# A minibinder on the β-strands of a YhgE/Pip protein

The surface this binder covers is made mostly of β-strands, with hydrophobic side chains set among polar and acidic ones. It belongs to a YhgE/Pip C-terminal domain protein from Methanosarcina, and the sequence here may represent just one domain.

Target: MVTCIGTAVAGSSADQVQAASLNVTRDGVNYISGQVQIAQTDNGEINQASKNNLKVVYDKDGNIKKVVARLDEEQQVDSWSNNGDNEIDTSSEQGFGISKIENGVNVDLYQLQHAAQTSDGTINQKQSAVVKVKLKENKEVVSVKLKQKQEVKSEQKQVIKYQKQV

Starting minibinder, 82 residues: SAEEAVAELRERIEAKLARLVEEYRRRGRASSSALIEFAREFLELARESAPDDDASVVQVKVRDGDDVGVVVTLRLFYYPPR

Modelled complex:
Amino acid sequence: MVTCIGTAVAGSSADQVQAASLNVTRDGVNYISGQVQIAQTDNGEINQASKNNLKVVYDKDGNIKKVVARLDEEQQVDSWSNNGDNEIDTSSEQGFGISKIENGVNVDLYQLQHAAQTSDGTINQKQSAVVKVKLKENKEVVSVKLKQKQEVKSEQKQVIKYQKQV
Amino acid sequence: SAEEAVAELRERIEAKLARLVEEYRRRGRASSSALIEFAREFLELARESAPDDDASVVQVKVRDGDDVGVVVTLRLFYYPPR
Repeated sequence: MVTCIGTAVAGSSADQVQAASLNVTRDGVNYISGQVQIAQTDNGEINQASKNNLKVVYDKDGNIKKVVARLDEEQQVDSWSNNGDNEIDTSSEQGFGISKIENGVNVDLYQLQHAAQTSDGTINQKQSAVVKVKLKENKEVVSVKLKQKQEVKSEQKQVIKYQKQV
Repeated sequence: SAEEAVAELRERIEAKLARLVEEYRRRGRASSSALIEFAREFLELARESAPDDDASVVQVKVRDGDDVGVVVTLRLFYYPPR
């Protein structure tokens, strides 16, 4: 059944999560990641975009020299059916772990965002993660760099509505 | 075949997603723990089902009506030494 039985008066909401596990060893790279985006609006538009890239750079001998993983999620949720008072709820959470393993490194990460508002306007959610692993010629890990960023914006808009009296 | 394997993975993902969407509709939001648990289960399921040798991307887009959008993306990579 696809009946919207919401308890909210009006507005929009957006939730997204991304998680990844990157394992870089002398024997290769294993990368597993997932991204989930969920959004709701009572009268508006939903735009959802994501990016998930892995780049592996090899040296002349075929050994892994550098690994870069990038995850991005973005949602834009519009609502234009209600001009009442706005109540905004946002939250975000992220974490990561870097652990040394036999002949390599393992990197785990996650990011989670929630945003909701009750009035007309736009919710924008963005989150990104970048992991860079660099190895020496002898396949020893030289560095692991990780950057995570989260941004949530909520803008109340005047939705222009044209009504005719009947 | 590879097409059959992808179809089976898609069907299993959609089944797990249906539970999450149902909870979302009942509660009006997804909880942080539910989203993390779904992502963890989703990654585990994909790991069990994905091909061995290739970069695999499974994208399941479910849009049910004009007011709810759900996108799930999975990426699996294995790069052996050259």

All structures and changes in binding come from computational prediction, with nothing measured at the bench. Each variant is built on and compared with the reference, the best design so far. Mutations are always in the binder.

## Gly69 to Glu

Gly69 lies in the binder's second strand. The starting design has no reliable placement on the target, so no contacts can be assigned.

The mutation is predicted to be neutral and is not kept. Glu69 makes a backbone hydrogen bond with target Thr41 and rests on Ile46, apparently to little advantage.

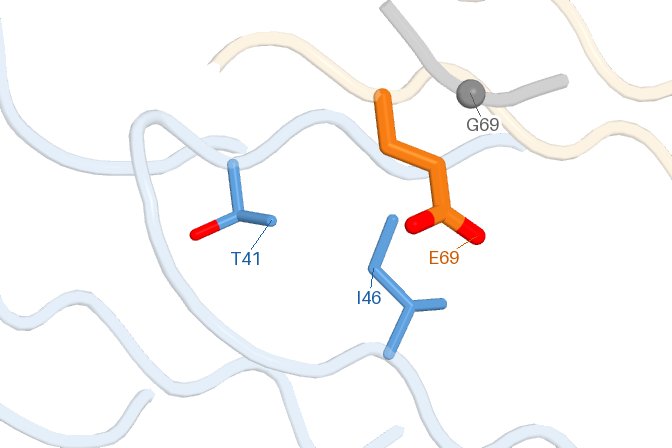
Gly69 to Glu near target Thr41 and Ile46, with the old binder overlaid on the new pose (old side chain gray, new orange, target residues blue). Dashes in these pictures mark polar contacts in a single prediction; the text follows the consensus of the predictions, so the two can differ.

## Leu43 to Met

Leu43, in the second helix, likewise has no assignable partners.

The modelled interface improves greatly, and this variant becomes the reference. Met43 lies against target Ala19, Ala20, Ser21 and Ile32. Its flexible, unbranched side chain probably fits this largely nonpolar patch better than a forked leucine.

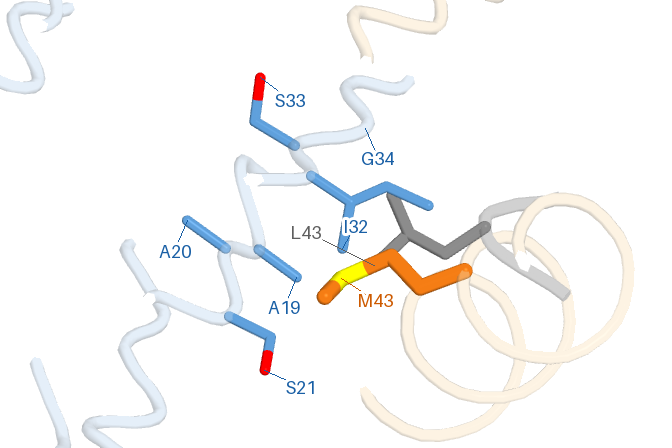
Leu43 to Met beside target Ala19, Ala20, Ser21 and Ile32.

## Arg29 to Leu, Phe42 to Tyr, Phe77 to Glu

Loop residue Arg29 forms a salt bridge with target Asp89 and leans on His114. Helical Phe42 covers target Gly34, while Phe77, in the second strand, meets target Tyr31 through backbone pairing and packing.

By the model, this variant is less likely to bind. Tyr42 and Glu77 keep their partners, but Leu29 loses the salt bridge, and binder Tyr24 loses contacts with target Ser13 and Ala14. Those losses are plausible causes, though no mutation is isolated.

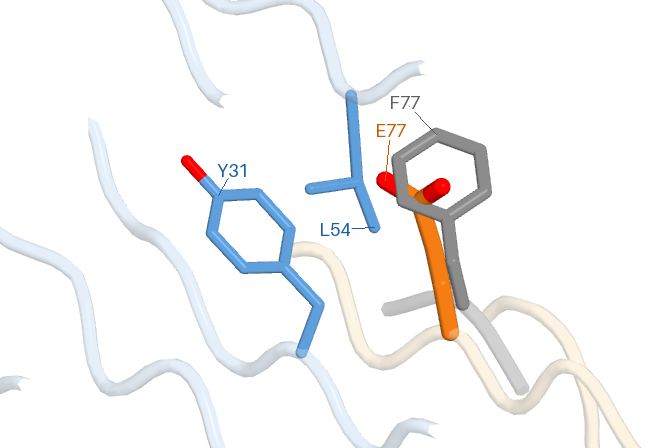
Phe77 to Glu beside target Tyr31 and Leu54.

## Tyr24 to Lys, Thr73 to Arg, Arg75 to His

Tyr24, in the first helix, hydrogen-bonds to target Ser13, Ala14 and Asp15 and nestles against Ile38, Ala39 and Gln40. Binder Thr73 and Arg75 pair through their backbones with target Gln35 and Ser33.

The combination is predicted to be deleterious. Strand pairing survives, and His75 reaches target Asn52. Lys24 gains a salt bridge to target Asp15 but gives up the hydrogen bonds to the target backbone and much of the packing, suggesting that charge cannot replace tyrosine's ring and hydroxyl.

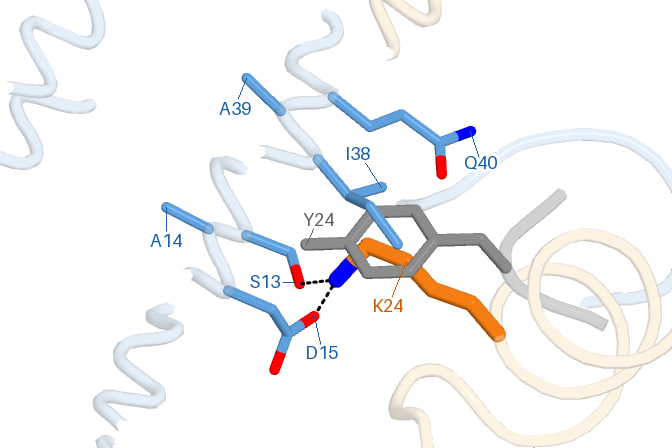
Tyr24 to Lys among target Ser13, Ala14, Asp15 and Ile38.

## Ile36 to Leu, Gly69 to Glu, Tyr79 to Val

Ile36, in the second helix, touches target Tyr110 and Leu112. Gly69 pairs with the backbone of target Ala39. Tyr79 pairs with target Val29 and lies over Leu54 and Val56.

The model finds this variant far more likely to bind, and all three mutations carry forward. Leu36 retains target Tyr110, while Glu69 and Val79 show only backbone pairing. Binder Met43 spreads onto target Ser33 and Gly34, and Phe42 moves from Gly34 to Val36. The helix may be better seated, but the contacts do not readily explain so large a gain.

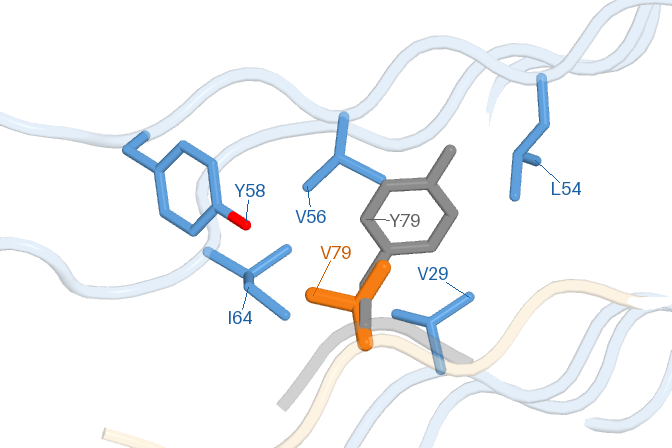
Tyr79 to Val near target Val29, Leu54 and Val56.

## Arg47 to Gln, Phe77 to His, Arg82 to Lys

Helical Arg47 rests on target Ile32, Phe77 on target Tyr31 and Leu54, and terminal Arg82 on target Gly62.

The modelled interface deteriorates. All these contacts persist, and Lys82 adds target Tyr58, so the cause is unclear.

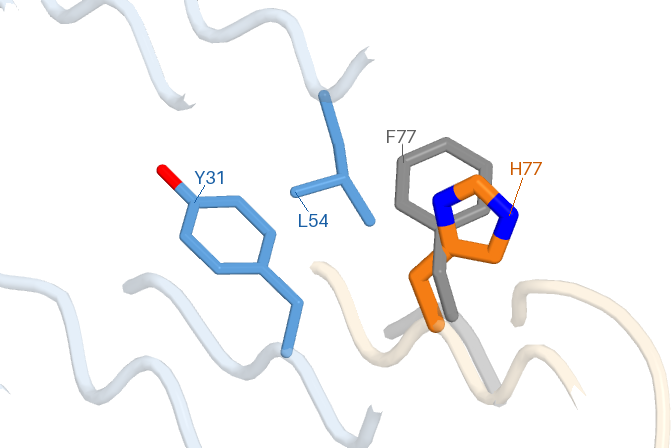
Phe77 to His beside target Tyr31 and Leu54.

## Ala30 to Arg

Ala30, in the loop before the second helix, just grazes target Asp15.

This single mutation is predicted to be strongly deleterious. Arg30 reaches target Ile38 and Gln40, the pose shifts, and binder Tyr24 loses contacts with target Ser13 and Ala14. The long side chain seems to crowd the tyrosine's site.

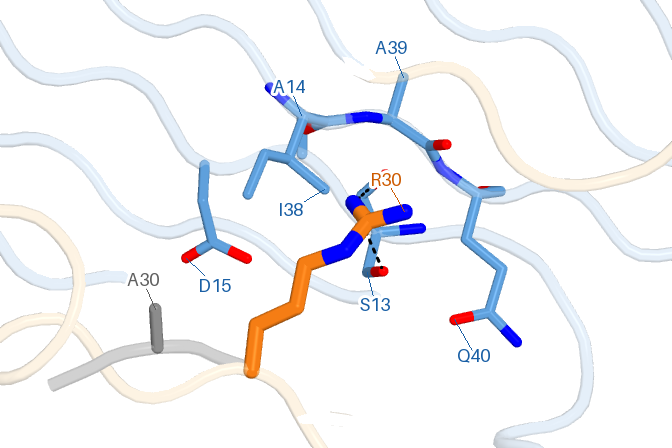
Ala30 to Arg near target Asp15, Ile38 and Gln40.

## Arg29 to Leu, Arg40 to Glu, Val70 to Thr

Arg29 engages target Asp89 and His114, helical Arg40 brushes target Ala19 and Tyr110, and strand residue Val70 sits against target Ile38.

Predicted binding falls sharply, and the model can no longer place the binder reliably. Removing a salt bridge, reversing a charge and making a hydrophobic contact polar could each contribute.

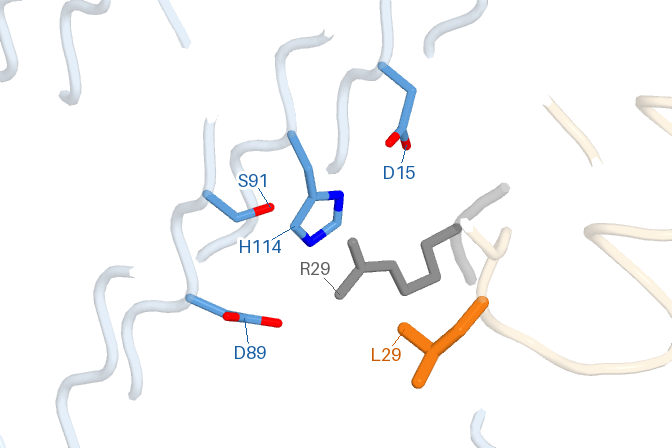
Arg29 to Leu, overlaid on the earlier pose, near target Asp89 and His114.

## Arg26 to Met, Arg29 to Ser, Ala39 to Ser

Arg26, in the first helix, skims target Thr7, and Arg29 bridges to target Asp89. Ala39, in the second helix, lightly meets target Val17, Ala19, Gly34 and Val36.

The modelled interface deteriorates severely. Met26 has no stable partner, and both serines make only glancing contacts. The missing salt bridge is again a suspect, as is a hydroxyl at position 39 in nonpolar surroundings.

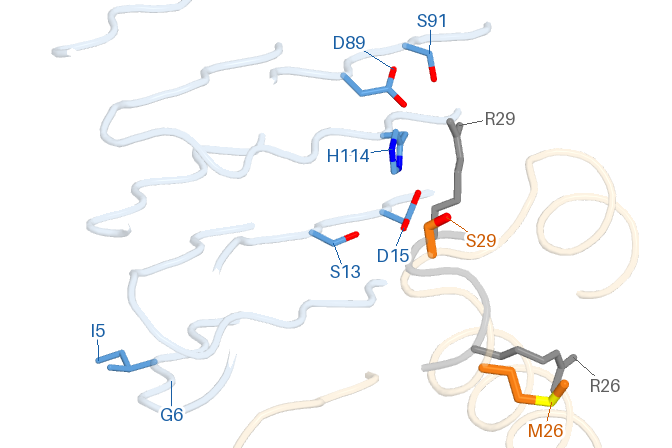
Arg29 to Ser and Arg26 to Met, with target Asp15, Asp89 and His114.

## Gly28 to Lys, Arg75 to His, Tyr78 to Arg

Loop residue Gly28 hydrogen-bonds through its backbone to target Ser13, and Arg75 pairs with target Ser33. Tyr78, in the second strand, bonds to the backbone of target Asp27 and touches Asn30.

Together these mutations are predicted to be beneficial, giving a new reference. Lys28 keeps the backbone bond and adds a hydrogen bond to target Gln40. His75 packs against target Tyr31 and bonds to Asn52, while binder Arg29 gains target Ser91. These additions plausibly outweigh Arg78's faint contact. His75 also appeared in the unfavorable Lys24 variant, so its own contribution is uncertain.

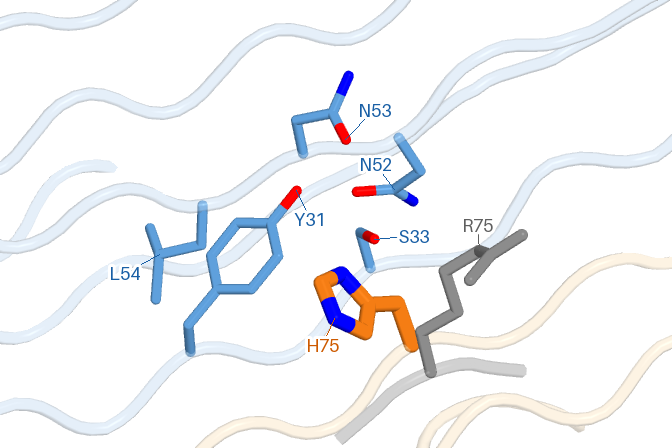
Arg75 to His beside target Tyr31, Ser33 and Asn52.

## Ala30 to Val, Ser32 to Leu, Leu35 to Ile

Ala30 now rests on target Asp15. In the second helix, Ser32 touches target Leu112, and Leu35 covers target Asp15, Gln16, Val17 and Val36.

This variant is much less likely to bind, by the model. Val30 has no stable contact, Leu32 keeps target Leu112, and Ile35 trades target Gln16 and Val36 for Ile38. Binder Leu20 and Tyr24 lose contacts too, so added bulk and branching may unsettle this corner.

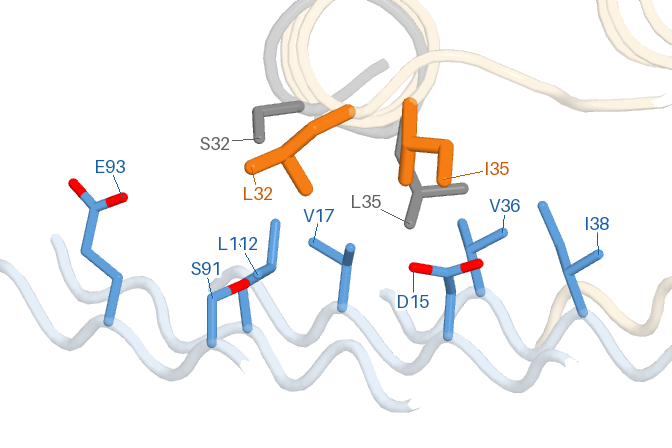
Leu35 to Ile and Ser32 to Leu, with target Asp15, Val17, Ile38 and Leu112.

## Tyr24 to Arg, His75 to Lys, Phe77 to Trp

Tyr24 links target residues 13–15 with 38–40. His75 engages target Tyr31, Ser33 and Asn52, and Phe77 covers target Tyr31, Leu54 and Val56.

The predicted effect is strongly deleterious. Arg24 manages only a hydrogen bond to target Gln40, and binder Lys28 and Arg29 lose contacts. Lys75 leaves target Tyr31, and Trp77 leaves Val56. The loss of tyrosine's network is the likeliest cause.

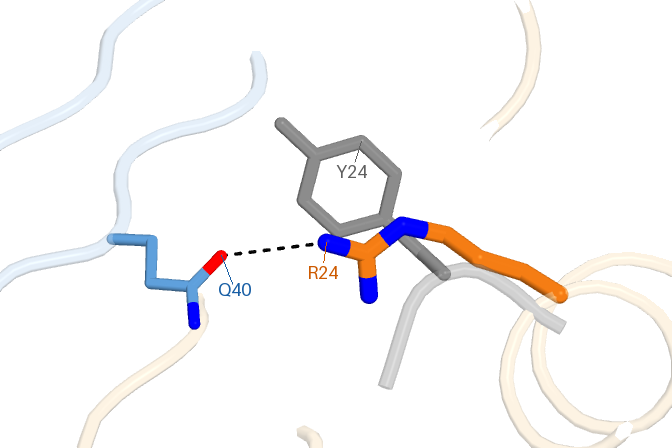
Tyr24 to Arg near target Gln40, with the old binder overlaid on the new pose.

## Leu36 to Gln

Leu36 packs against target Val17 and Tyr110.

The modelled interface deteriorates greatly. Gln36 exchanges that packing for a hydrogen bond to target Glu93, and contacts loosen around binder positions 24 to 30. Since isoleucine and leucine both pack here, the site probably needs a nonpolar side chain.

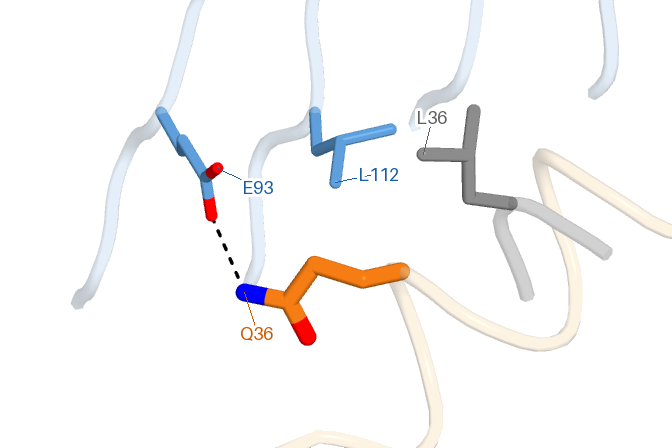
Leu36 to Gln near target Glu93 and Leu112, with the old binder overlaid on the new pose.

## Leu74 to Phe

Leu74, in the second strand, is only lightly in contact with target Ser33 and Gly34.

The model makes this variant far less likely to bind. Phe74 presses on target Gly34, but binder Ala30 and Leu35 lose target Asp15, and binder Asp67 approaches the like-charged target Asp42. The larger ring may disturb how the binder sits.

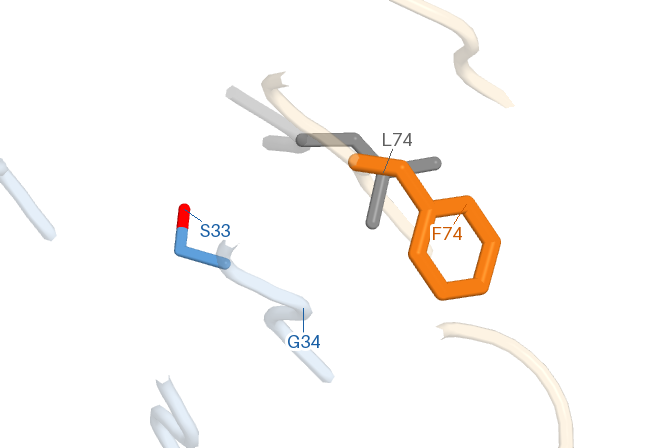
Leu74 to Phe beside target Ser33 and Gly34.

## Arg47 to Pro, Val79 to Phe, Pro80 to Glu

Arg47 rests on target Ile32, Val79 pairs with target Val29, and Pro80, in the tail, brushes target Asp27 and Gly28.

Predicted binding declines. Phe79 gains target Val56, but Pro47 loses Ile32, and binder His75 switches its hydrogen bond from target Asn52 to Gln35. Proline may strain the helix, and Glu80 brings negative charge near target Asp27.

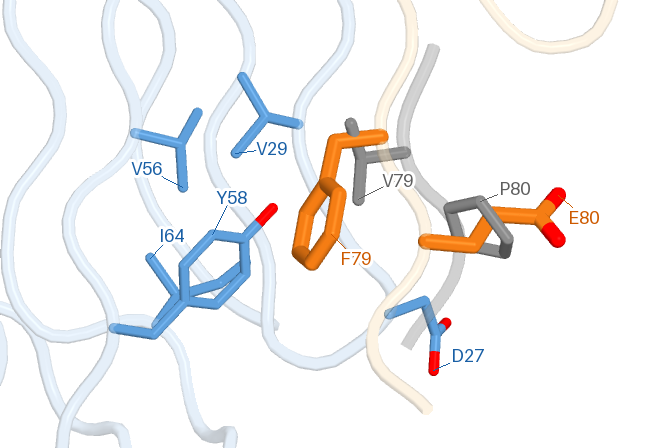
Val79 to Phe and Pro80 to Glu, with target Asp27, Val29 and Val56.

## Leu35 to Met, Asp67 to Ser, Glu69 to Asp

Leu35 covers target residues 15–17 and Val36. Asp67 pairs with and packs against target Thr41, while Glu69 meets target Ala39, Ile46 and Gln48.

The set is predicted to be deleterious. Met35 adds target Ile38 and Asp69 keeps its partners, but Ser67 loses its packing and binder Ala30 leaves target Asp15. These small changes offer no clear explanation.

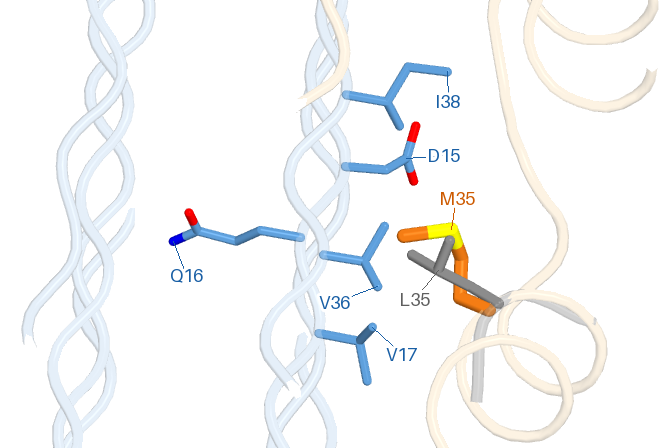
Leu35 to Met among target Asp15, Gln16, Val17, Val36 and Ile38.

## What the target wants from a binder

The best design is the variant that introduced Lys28, His75 and Arg78, on top of Met43, Leu36, Glu69 and Val79. It has a confidently modelled interface and is predicted to be far more likely to bind than the start.

Final sequence: SAEEAVAELRERIEAKLARLVEEYRRRKRASSSALLEFAREFMELARESAPDDDASVVQVKVRDGDDVEVVVTLHLFRVPPR

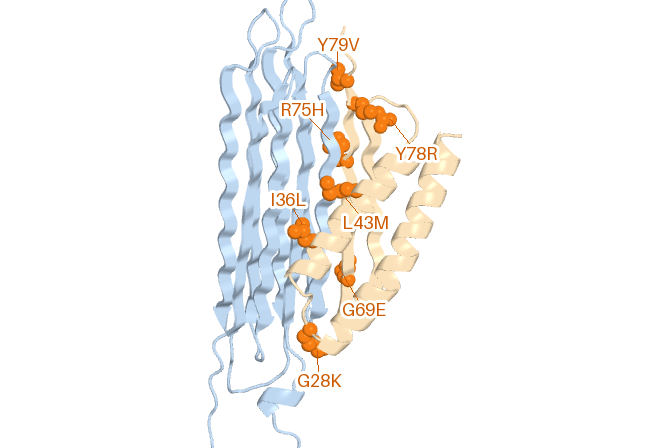
The final complex, with the target pale blue, the binder pale orange and side chains that differ from the start as orange spheres.

The predictions favor a binder strand, residues 67 to 79, that pairs antiparallel with the target backbone from Thr41 to Val29. Along it, His75 offers a polar ring to target Asn52, and Phe77 a nonpolar one to Tyr31, Leu54 and Val56. Beside the strand, they favor hydrophobic helix residues: flexible Met43 over target Ala19, Ala20 and Ile32, Leu36 against Val17 and Tyr110, and Leu35 and Phe42 on Val36.

They also favor Tyr24, with its ring and hydrogen bonds at target residues 13–15, and positively charged Arg29 facing target Asp89. Every variant replacing either fares worse in the model, though always with other mutations present. The clearest things to avoid, each shown by a single mutation, are a long side chain at binder position 30, a polar one at 36 and an aromatic ring at 74, even when they make new contacts.